# Fitting a nanobody to a single-stranded DNA-binding protein

The site on this target, a single-stranded DNA-binding protein from a Lentimicrobiaceae bacterium, posed a mixed chemical problem. Its strands and loops carried many arginines and lysines, interspersed with glutamates and with aromatic and aliphatic side chains. A binder had to accommodate those charges while finding nonpolar surface to bury.

Target sequence: MGTLENSVQLIGRPGNDPEVRTVGNRKLARFSLATNDHYYNDNHELETSTSWHNIVAWGKIAESVEKHVKKGKKIAIEGRLRTRVYEKDGKKNYITEITVNEFLLIDYTSEETETDNKQ

Starting nanobody: QVQLQESGGGLVQAGGSLRLSCAASGSIVSYNMSGWYRQAPGKQRELVAAIYDDDDTDYANSVKGRFTISRDNAANTVYLQMNSLKPEDTAVYYCNVDVPYGGLSHEDYWGQGTQVTVSS

Folding the sequences together gives this model.
């Protein structure tokens, strides 16, 4: 359940096909999602800044992610931010992930239907 | 590194109770899951109970209503309360944690196992 206290909505393109594994009795899927910000700098030149987001899905949502999410295929997600801590070589590291509540394919069937029907 | 130490196993009569503990040592970080598996002789290892990082839980059907998983984050310890024990619960019980690393990497950590024997 998303609330205003912790709700993230992103539209972007996955940088990789989802990686999937089972944890206990639950499926876990992970992928990176790129979002672009286009702006003009002080010299009035168009620049693009890309932000990468760590996307995590669990359970039934992870099953759907495995089936439908592909590198480069535009999606919209809604989820929650979670920051985790881990240690590597004695050093604490922090990673912020977005746990998916819902997603929607935006780059949908017209290309796949065209390819399947005629090629 | 994470090291896991189980305790609380032993011999108990049917209908009795045991509480297993799994103490983690070393640097304790976020887990995807902490859980208990068991393996009886001649059988495959099965998940008994799991608690996930959002505090949701799973139980094997054979233990629902009798076993309760819980954790104490301050003590870095996961517990399995086992009530109304049956001879069919006889097994080696293993503590397991799934530790995510940066990116898509993870490590599984396992305890040495503790024997639970339920006599009829």
């Amino acid at each position: 359940m998303g609330t205003l206290e912790n709700s993230v909505q992103l539209i972007g393109r996955p940088g990789n096909d989802p990686e999937v594994r089972t944890v206990g009795n639950r499926k876990l899927a992970r992928f990176s999602l790129a979002t672009n910000d286009h702006y003009y700098n002080d010299n009035h030149e168009l620049e693009t800044s890309t932000s990468w987001h760590n996307i995590v899905a669990w359970g039934k949502i992870a099953e759907s992610v495995e089936k439908h999410v592909k590198k480069g295929k535009k999606i919209a997600i809604e989820g929650r931010l979670r920051t985790r801590v881990y240690e590597k070589d004695g050093k604490k590291n922090y990673i912020t992930e977005i746990t998916v509540n819902e997603f929607l394919l935006i780059d949908y069937t017209s290309e796949e239907t065209e390819t399947d029907n005629k090629q | 590194q994470v090291q896991l130490q189980e305790s609380g196993g032993g011999l108990v009569q049917a209908g009795g109770s045991l509480r297993l503990s799994c103490a983690a040592s070393g640097s304790i970080v976020s887990y995807n899951m902490s859980g208990w598996y068991r393996q009886a002789p001649g059988k495959q290892r099965e998940l008994v109970a799991a608690i996930y990082d959002d505090d949701d839980t799973d139980y094997a059907n054979s233990v629902k209503g009798r076993f309760t998983i819980s954790r104490d984050n301050a003590a870095n310890t996961v517990y399995l309360q086992m009530n109304s024990l049956k001879p069919e619960d006889t097994a080696v019980y293993y503590c397991n944690v799934d530790v995510p690393y940066g990116g898509l990497s993870h490590e599984d950590y396992w305890g040495q196992g503790t024997q639970v024997t339920v006599s009829s």

Numbering runs sequentially along each chain, without an antibody scheme. All structures and binding effects here were computed, and however plausible, they remain unmeasured predictions. Each candidate was built on the running best, initially the starting nanobody, and compared with it.

## Tyrosine 52 to serine

In the binder's CDR2, Tyr52 lay against the target's Arg26 and hydrogen-bonded to the backbone of its Asn25. With serine there, predicted binding was weaker. Ser52 only grazed Arg26 and made no such bond, probably because it was too short to reach the loop.

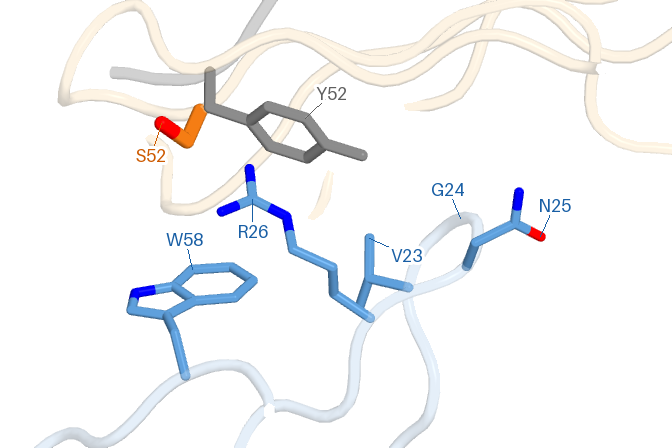
Tyrosine 52 to serine near the target's Asn25 and Arg26, with the old side chain gray, the new one orange and target residues blue. Dashes in these pictures mark polar contacts in a single prediction; the text goes by what most predictions agree on, which may be fewer bonds.

## Aspartate 58 to phenylalanine and aspartate 98 to isoleucine

Both binder aspartates formed salt bridges: Asp58 in CDR2 with the target's Arg26, and Asp98 in CDR3 with its Arg21, while also touching its Val23. Computed binding went down. Phe58 rested on the target's Asn25 and Ile98 on Val23. Other binder aspartates picked up the two arginines, but apparently did not make up the loss. Neither mutation could be blamed individually.

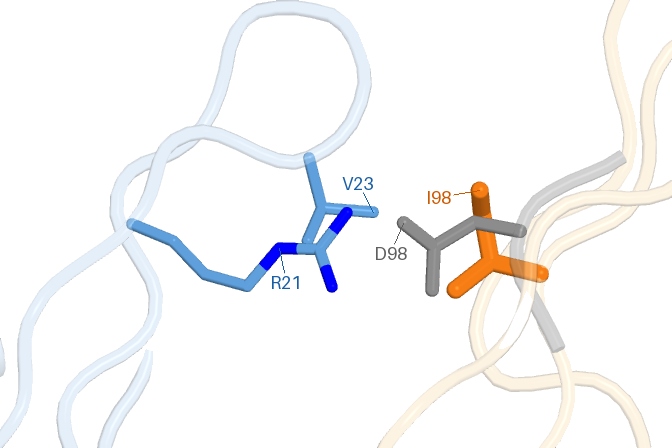
Aspartate 98 to isoleucine, with the target's Arg21 and Val23.

## Isoleucine 28 to aspartate

Ile28, in the binder's CDR1, had no stable contact with the target. Aspartate was predicted to boost binding, and this candidate became the running best. Asp28 only brushed the target's Val85 and Lys92, while the binder's Asn32 gained a hydrogen bond to Arg84 and its Tyr101 met Lys88. A carboxylate near Lys92 may have helped electrostatically, even without a salt bridge.

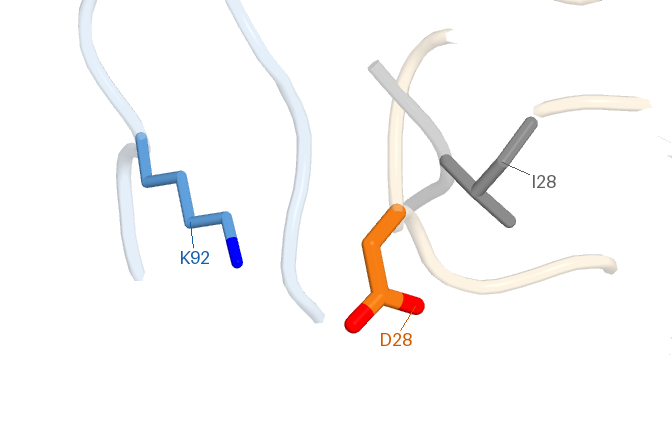
Isoleucine 28 to aspartate, beside the target's Lys92.

## Aspartate 28 to glutamine

The binder's new Asp28, lightly touching the target's Val85 and Lys92, was exchanged for a longer, neutral amide. The predicted effect was negative. Gln28 grazed the same residues, so contacts did not explain the difference, but it fitted the idea that the charge mattered.

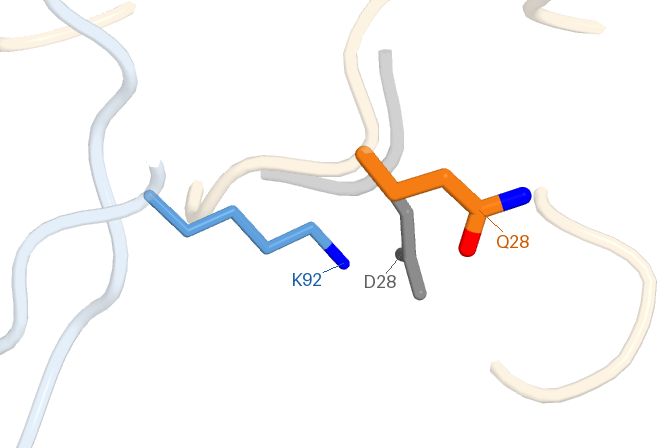
Aspartate 28 to glutamine, beside the target's Lys92.

## Valine 29 to isoleucine

The binder's Val29 sat against the target's Tyr86. Isoleucine left computed binding essentially unchanged, and valine stayed. Ile29 found no lasting contact and the pose shifted. CDR1 lost hydrogen bonds to the target's Val85 and Glu87, perhaps offset by gains elsewhere, including a backbone hydrogen bond between the binder's Pro100 and the target's Arg84.

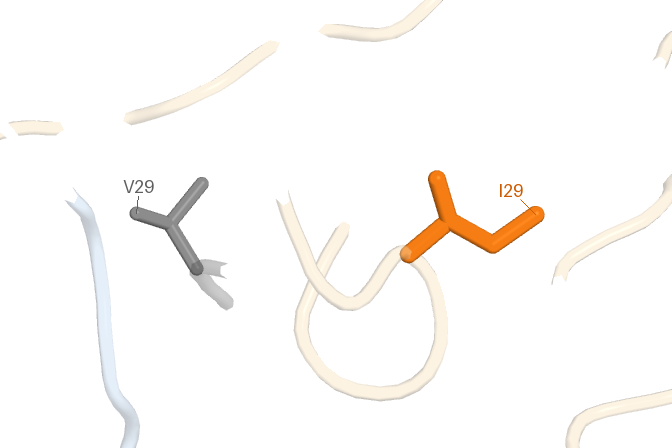
Valine 29 to isoleucine, with the old binder laid onto the new pose and no target residue close enough to draw.

## Proline 100 to leucine

In the running best, Pro100 of CDR3 only skimmed the target's Arg84 and Tyr86. Predicted binding was stronger with leucine, which was carried forward. Leu100 lay against Arg84 and hydrogen-bonded to it through the main chain. CDR1 also rearranged: the binder's Val29 and Ser30 lost contacts, its Tyr31 settled on the target's Val85 and Glu87, and its Asp28 backbone bonded to Glu87. Leucine's longer reach and freer backbone probably allowed a closer fit.

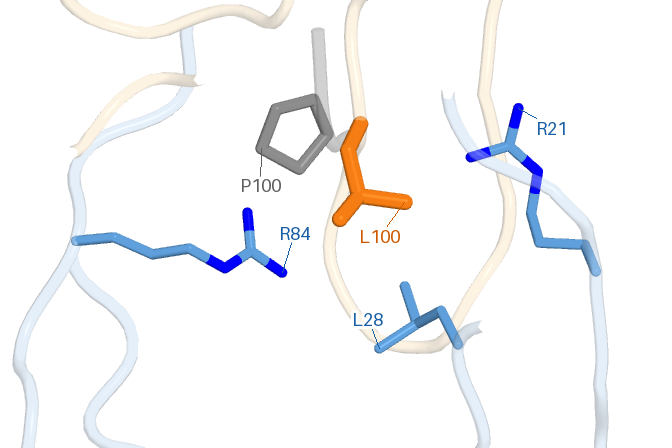
Proline 100 to leucine, among the target's Arg21, Leu28 and Arg84.

## Tyrosine 52 to leucine

The binder's Tyr52 now contacted the target's Val23 and Arg26 and hydrogen-bonded to the backbone at Val23 and Asn25. Leucine was expected to reduce affinity. Leu52 scarcely reached Val23 and Arg26, and both hydrogen bonds vanished. Taken with serine, this suggested that the loop needed tyrosine's combination of a long, flat ring and a polar tip.

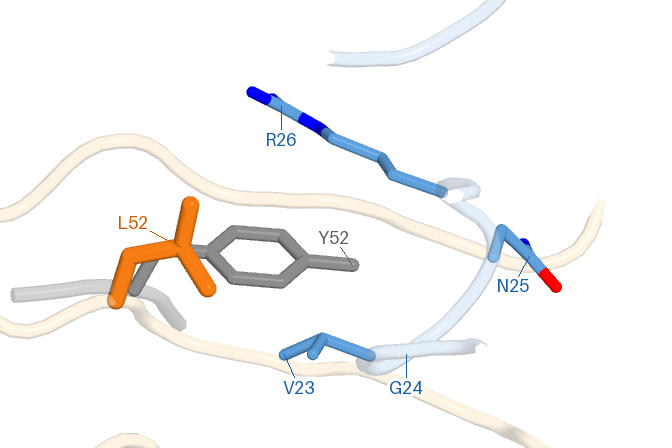
Tyrosine 52 to leucine, with the target's Val23, Gly24, Asn25 and Arg26.

## Glycine 102 to valine

Gly102 in the binder's CDR3 passed close to the target's Arg84, Tyr86 and Ile95. The predicted effect of valine was neutral, and it was not kept. Val102 did nestle against Tyr86 and Ile95, but the binder's Tyr52 and His106 each lost a hydrogen bond, which may have cancelled the gain.

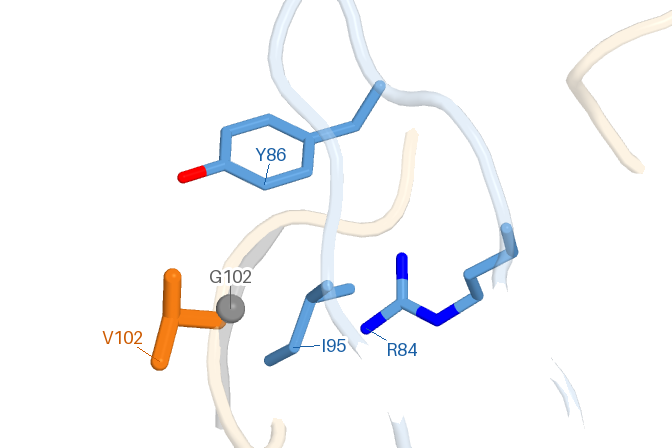
Glycine 102 to valine, facing the target's Arg84, Tyr86 and Ile95.

## Aspartate 28 to isoleucine

This mutation restored the binder's original residue in place of Asp28, whose backbone bonded to the target's Glu87. Computed binding went down. Ile28 still made a main-chain bond to Glu87, but the pose shifted and the binder's Tyr31 lost the target's Val85, Glu87 and Lys92. Aspartate therefore seemed to contribute through its side chain, perhaps by steadying CDR1 near the lysine.

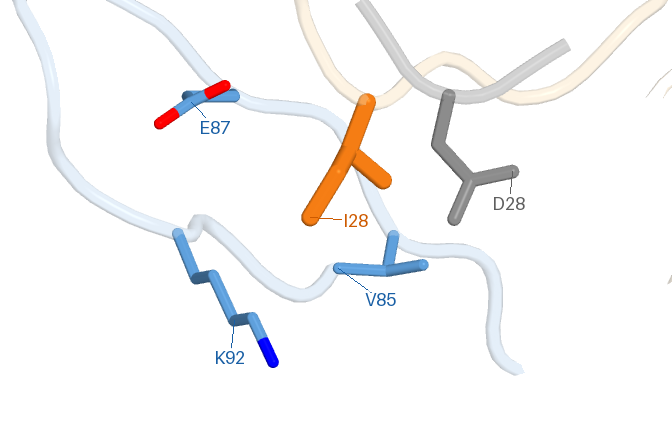
Aspartate 28 to isoleucine, with the target's Val85, Glu87 and Lys92.

## Glycine 103 to asparagine

The binder's Gly103 made only glancing contact with the target's Arg30, Arg84 and Ile95. Predicted binding held level with asparagine, so glycine remained. Asn103 merely brushed the target's Lys88, and its amide found no partner. New contacts from the binder's Leu100 and Tyr101 to Arg30 brought no evident benefit.

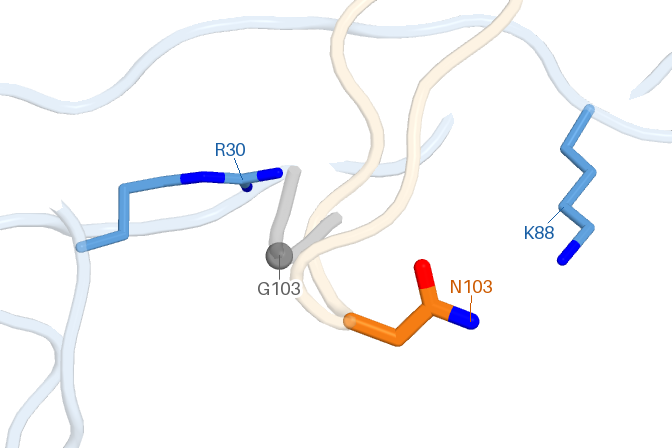
Glycine 103 to asparagine, with the target's Arg30 and Lys88.

## Aspartate 53 to asparagine

Asp53 in the binder's CDR2 formed a salt bridge with the target's Arg82. Removing its charge made no appreciable difference to computed binding, and the running best stood. Asn53 lost the bridge and only grazed the target's Arg84. The ion pair may have contributed little once the cost of shedding water was paid.

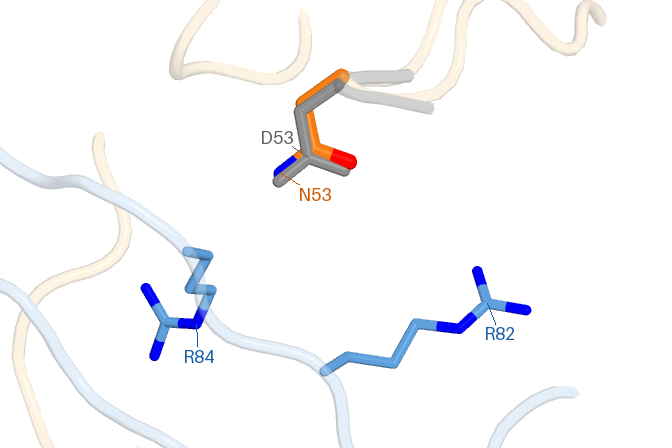
Aspartate 53 to asparagine, near the target's Arg82 and Arg84.

## Tyrosine 101 to valine

The binder's Tyr101 lay against the target's Tyr86 and Lys88, with a backbone hydrogen bond to its Arg84. Valine was predicted to diminish binding severely. Val101 still touched Tyr86 but lost Lys88, and its backbone bonded to the target's Arg30 instead. The binder's Leu100 also came off Arg84. A short, branched side chain probably could neither span tyrosine and lysine nor hold CDR3 in the same position.

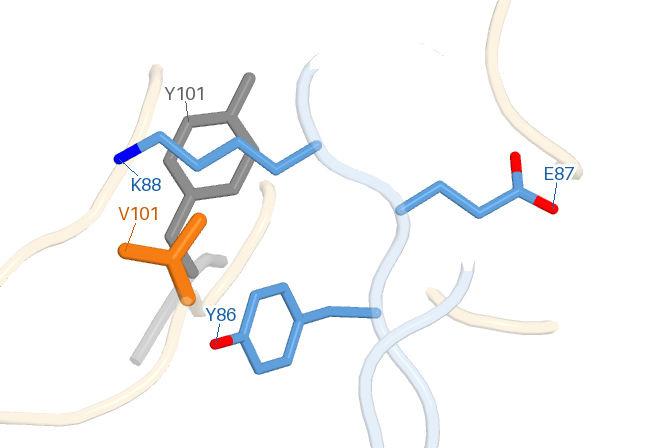
Tyrosine 101 to valine, with the target's Tyr86, Glu87 and Lys88.

## Glycine 26 to tyrosine and tyrosine 52 to tryptophan

The binder's Gly26, in CDR1, hardly touched the target's Glu87, whereas its Tyr52 held Val23, Asn25 and Arg26. Together the mutations had a negative predicted effect. Tyr26 rested on Glu87 and hydrogen-bonded to it, but the binder's Asp28 and Tyr31 lost their hold there. Trp52 contacted the target's Val23, Arg26 and Trp58 without tyrosine's hydrogen bonds. Either loss could have been responsible.

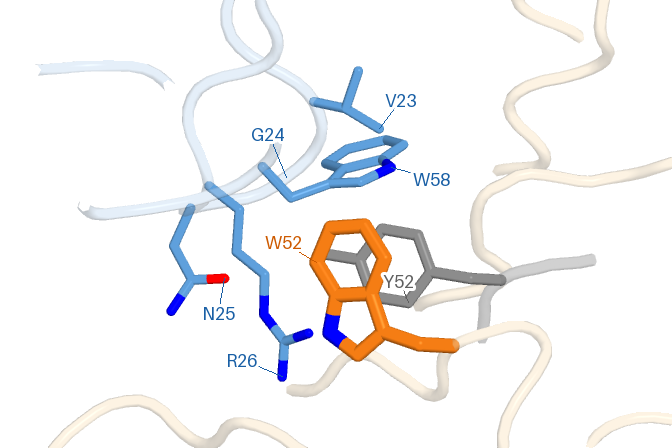
Tyrosine 52 to tryptophan, among the target's Val23, Asn25, Arg26 and Trp58.

## Aspartate 28 to proline and tyrosine 101 to tryptophan

The binder's Asp28 bonded through its backbone to the target's Glu87, and its Tyr101 engaged Arg84, Tyr86 and Lys88. Predicted binding was weaker for the pair. The pose moved: Pro28, lacking both the charge and a backbone NH, lost the bond, while Trp101 lay on Glu87 instead of tyrosine's partners. The binder's Tyr31 also lost contacts. Both mutations plausibly hurt, though their effects were not separated.

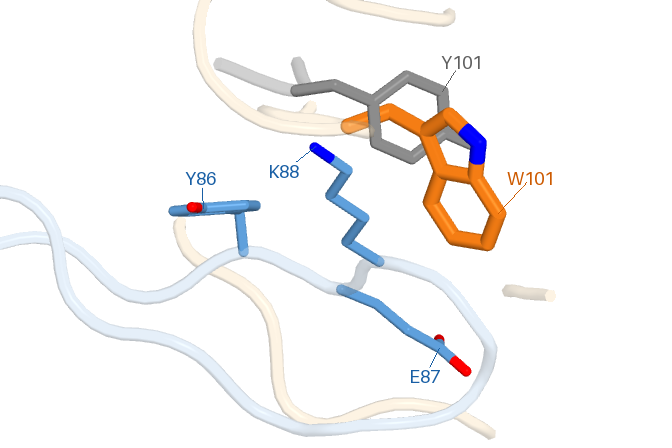
Tyrosine 101 to tryptophan, with the target's Tyr86, Glu87 and Lys88.

## Aspartate 98 to glutamine and serine 105 to glycine

In CDR3, the binder's Asp98 paired with the target's Arg21, and its Ser105 had no consistent partner. This candidate was expected to enhance affinity and became the running best. Gln98 gave up the salt bridge, lay against the target's Val23 and hydrogen-bonded to the Gly24 backbone. The main chain of the binder's Gly105 bonded to the target's Arg30, and Leu100 shifted its packing from Arg84 to Val23 and Leu28. Glutamine's reach and glycine's flexibility may each have helped, but neither was tested alone.

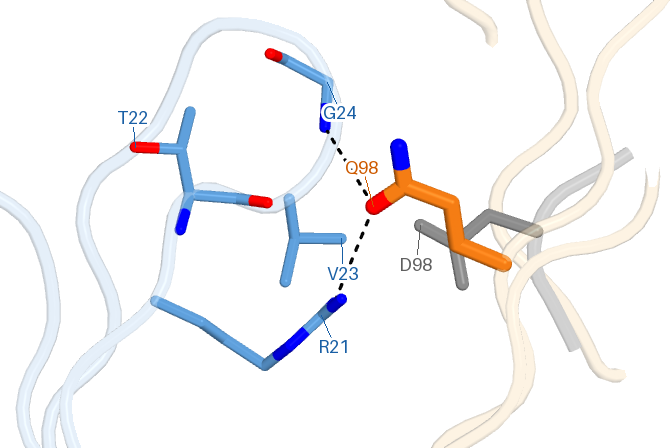
Aspartate 98 to glutamine, with the target's Arg21, Thr22, Val23 and Gly24.

## Aspartate 53 to asparagine and glutamine 98 to arginine

The binder's Asp53 still paired with the target's Arg82, and its Gln98 engaged Val23 and Gly24. Computed binding went down sharply. The complex could not be placed reliably, so no new contacts could be read. Because Asn53 alone had been neutral in an earlier design, suspicion fell on Arg98, which would put positive charge near the target's Arg21.

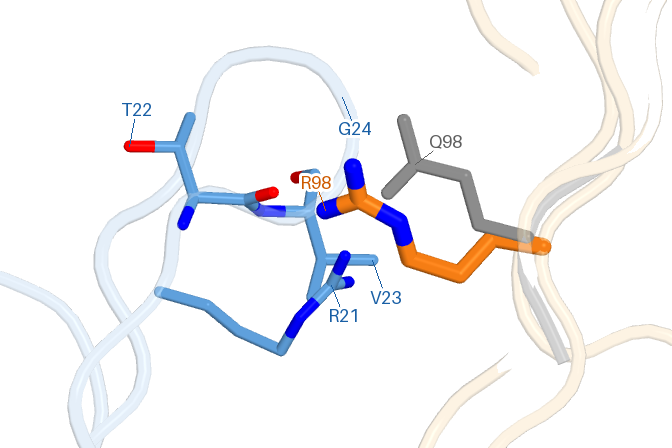
Glutamine 98 to arginine, with the variant laid onto the earlier design's pose beside the target's Arg21, Val23 and Gly24.

## Glycine 26 to tyrosine and leucine 104 to phenylalanine

The binder's Gly26 skimmed the target's Glu87, while its Leu104 rested on Glu19 and Arg30, with a backbone bond to the arginine. Predicted binding was about the same, and neither mutation was kept. Phe104 preserved those contacts and added the target's Asn16 and Phe31. Tyr26 lay on Glu87, but the binder's Ser27 and Asp28 lost their hydrogen bonds to it. The gains and losses may simply have balanced.

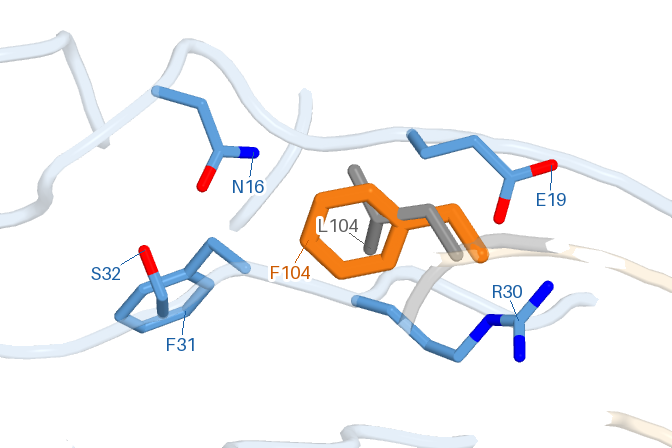
Leucine 104 to phenylalanine, among the target's Asn16, Glu19, Arg30 and Phe31.

## What the predictions favored

The best design overall carried isoleucine 28 to aspartate, aspartate 98 to glutamine, proline 100 to leucine and serine 105 to glycine. Its predicted binding was far stronger than the starting nanobody's, and its interface was modelled with confidence.

Final nanobody: QVQLQESGGGLVQAGGSLRLSCAASGSDVSYNMSGWYRQAPGKQRELVAAIYDDDDTDYANSVKGRFTISRDNAANTVYLQMNSLKPEDTAVYYCNVQVLYGGLGHEDYWGQGTQVTVSS

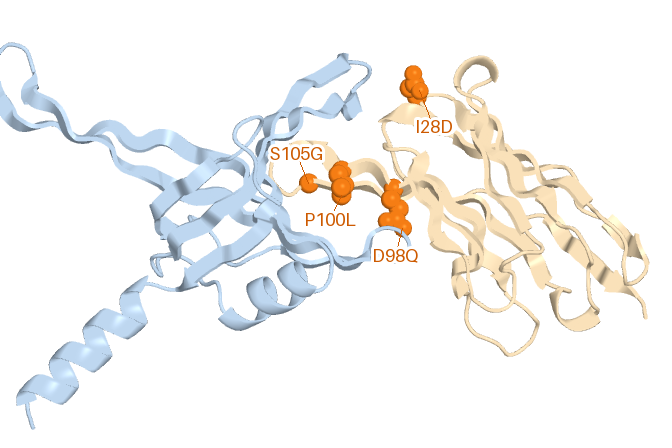
The whole final complex, with the target pale blue, the binder pale orange and side chains that differ from the start as orange spheres.

The predictions favored a CDR3 that offered its backbone to the target's Arg30, Arg84 and Tyr86. Within that loop, leucine at 100 covered the target's Val23 and Leu28, and tyrosine at 101 spanned its Tyr86 and Lys88. Glutamine at 98 and glycine at 105 were favored as a pair.

In CDR2, tyrosine at 52 suited the target's Val23-to-Arg26 loop, with the binder's Asp56 and Asp58 pairing with Arg26. In CDR1, aspartate was preferred at 28, near the target's Lys92, alongside the binder's Ser27 and Tyr31 at Glu87.

The changes to avoid were smaller side chains at binder positions 52 and 101, loss of the aspartate at 28 and, probably, positive charge at 98. Extra bulk at 102 to 104 brought no predicted gain. Despite the target's many arginines, not every salt bridge was needed: the one to Arg82 appeared dispensable, and the best design had traded the one from position 98 for packing and hydrogen bonds.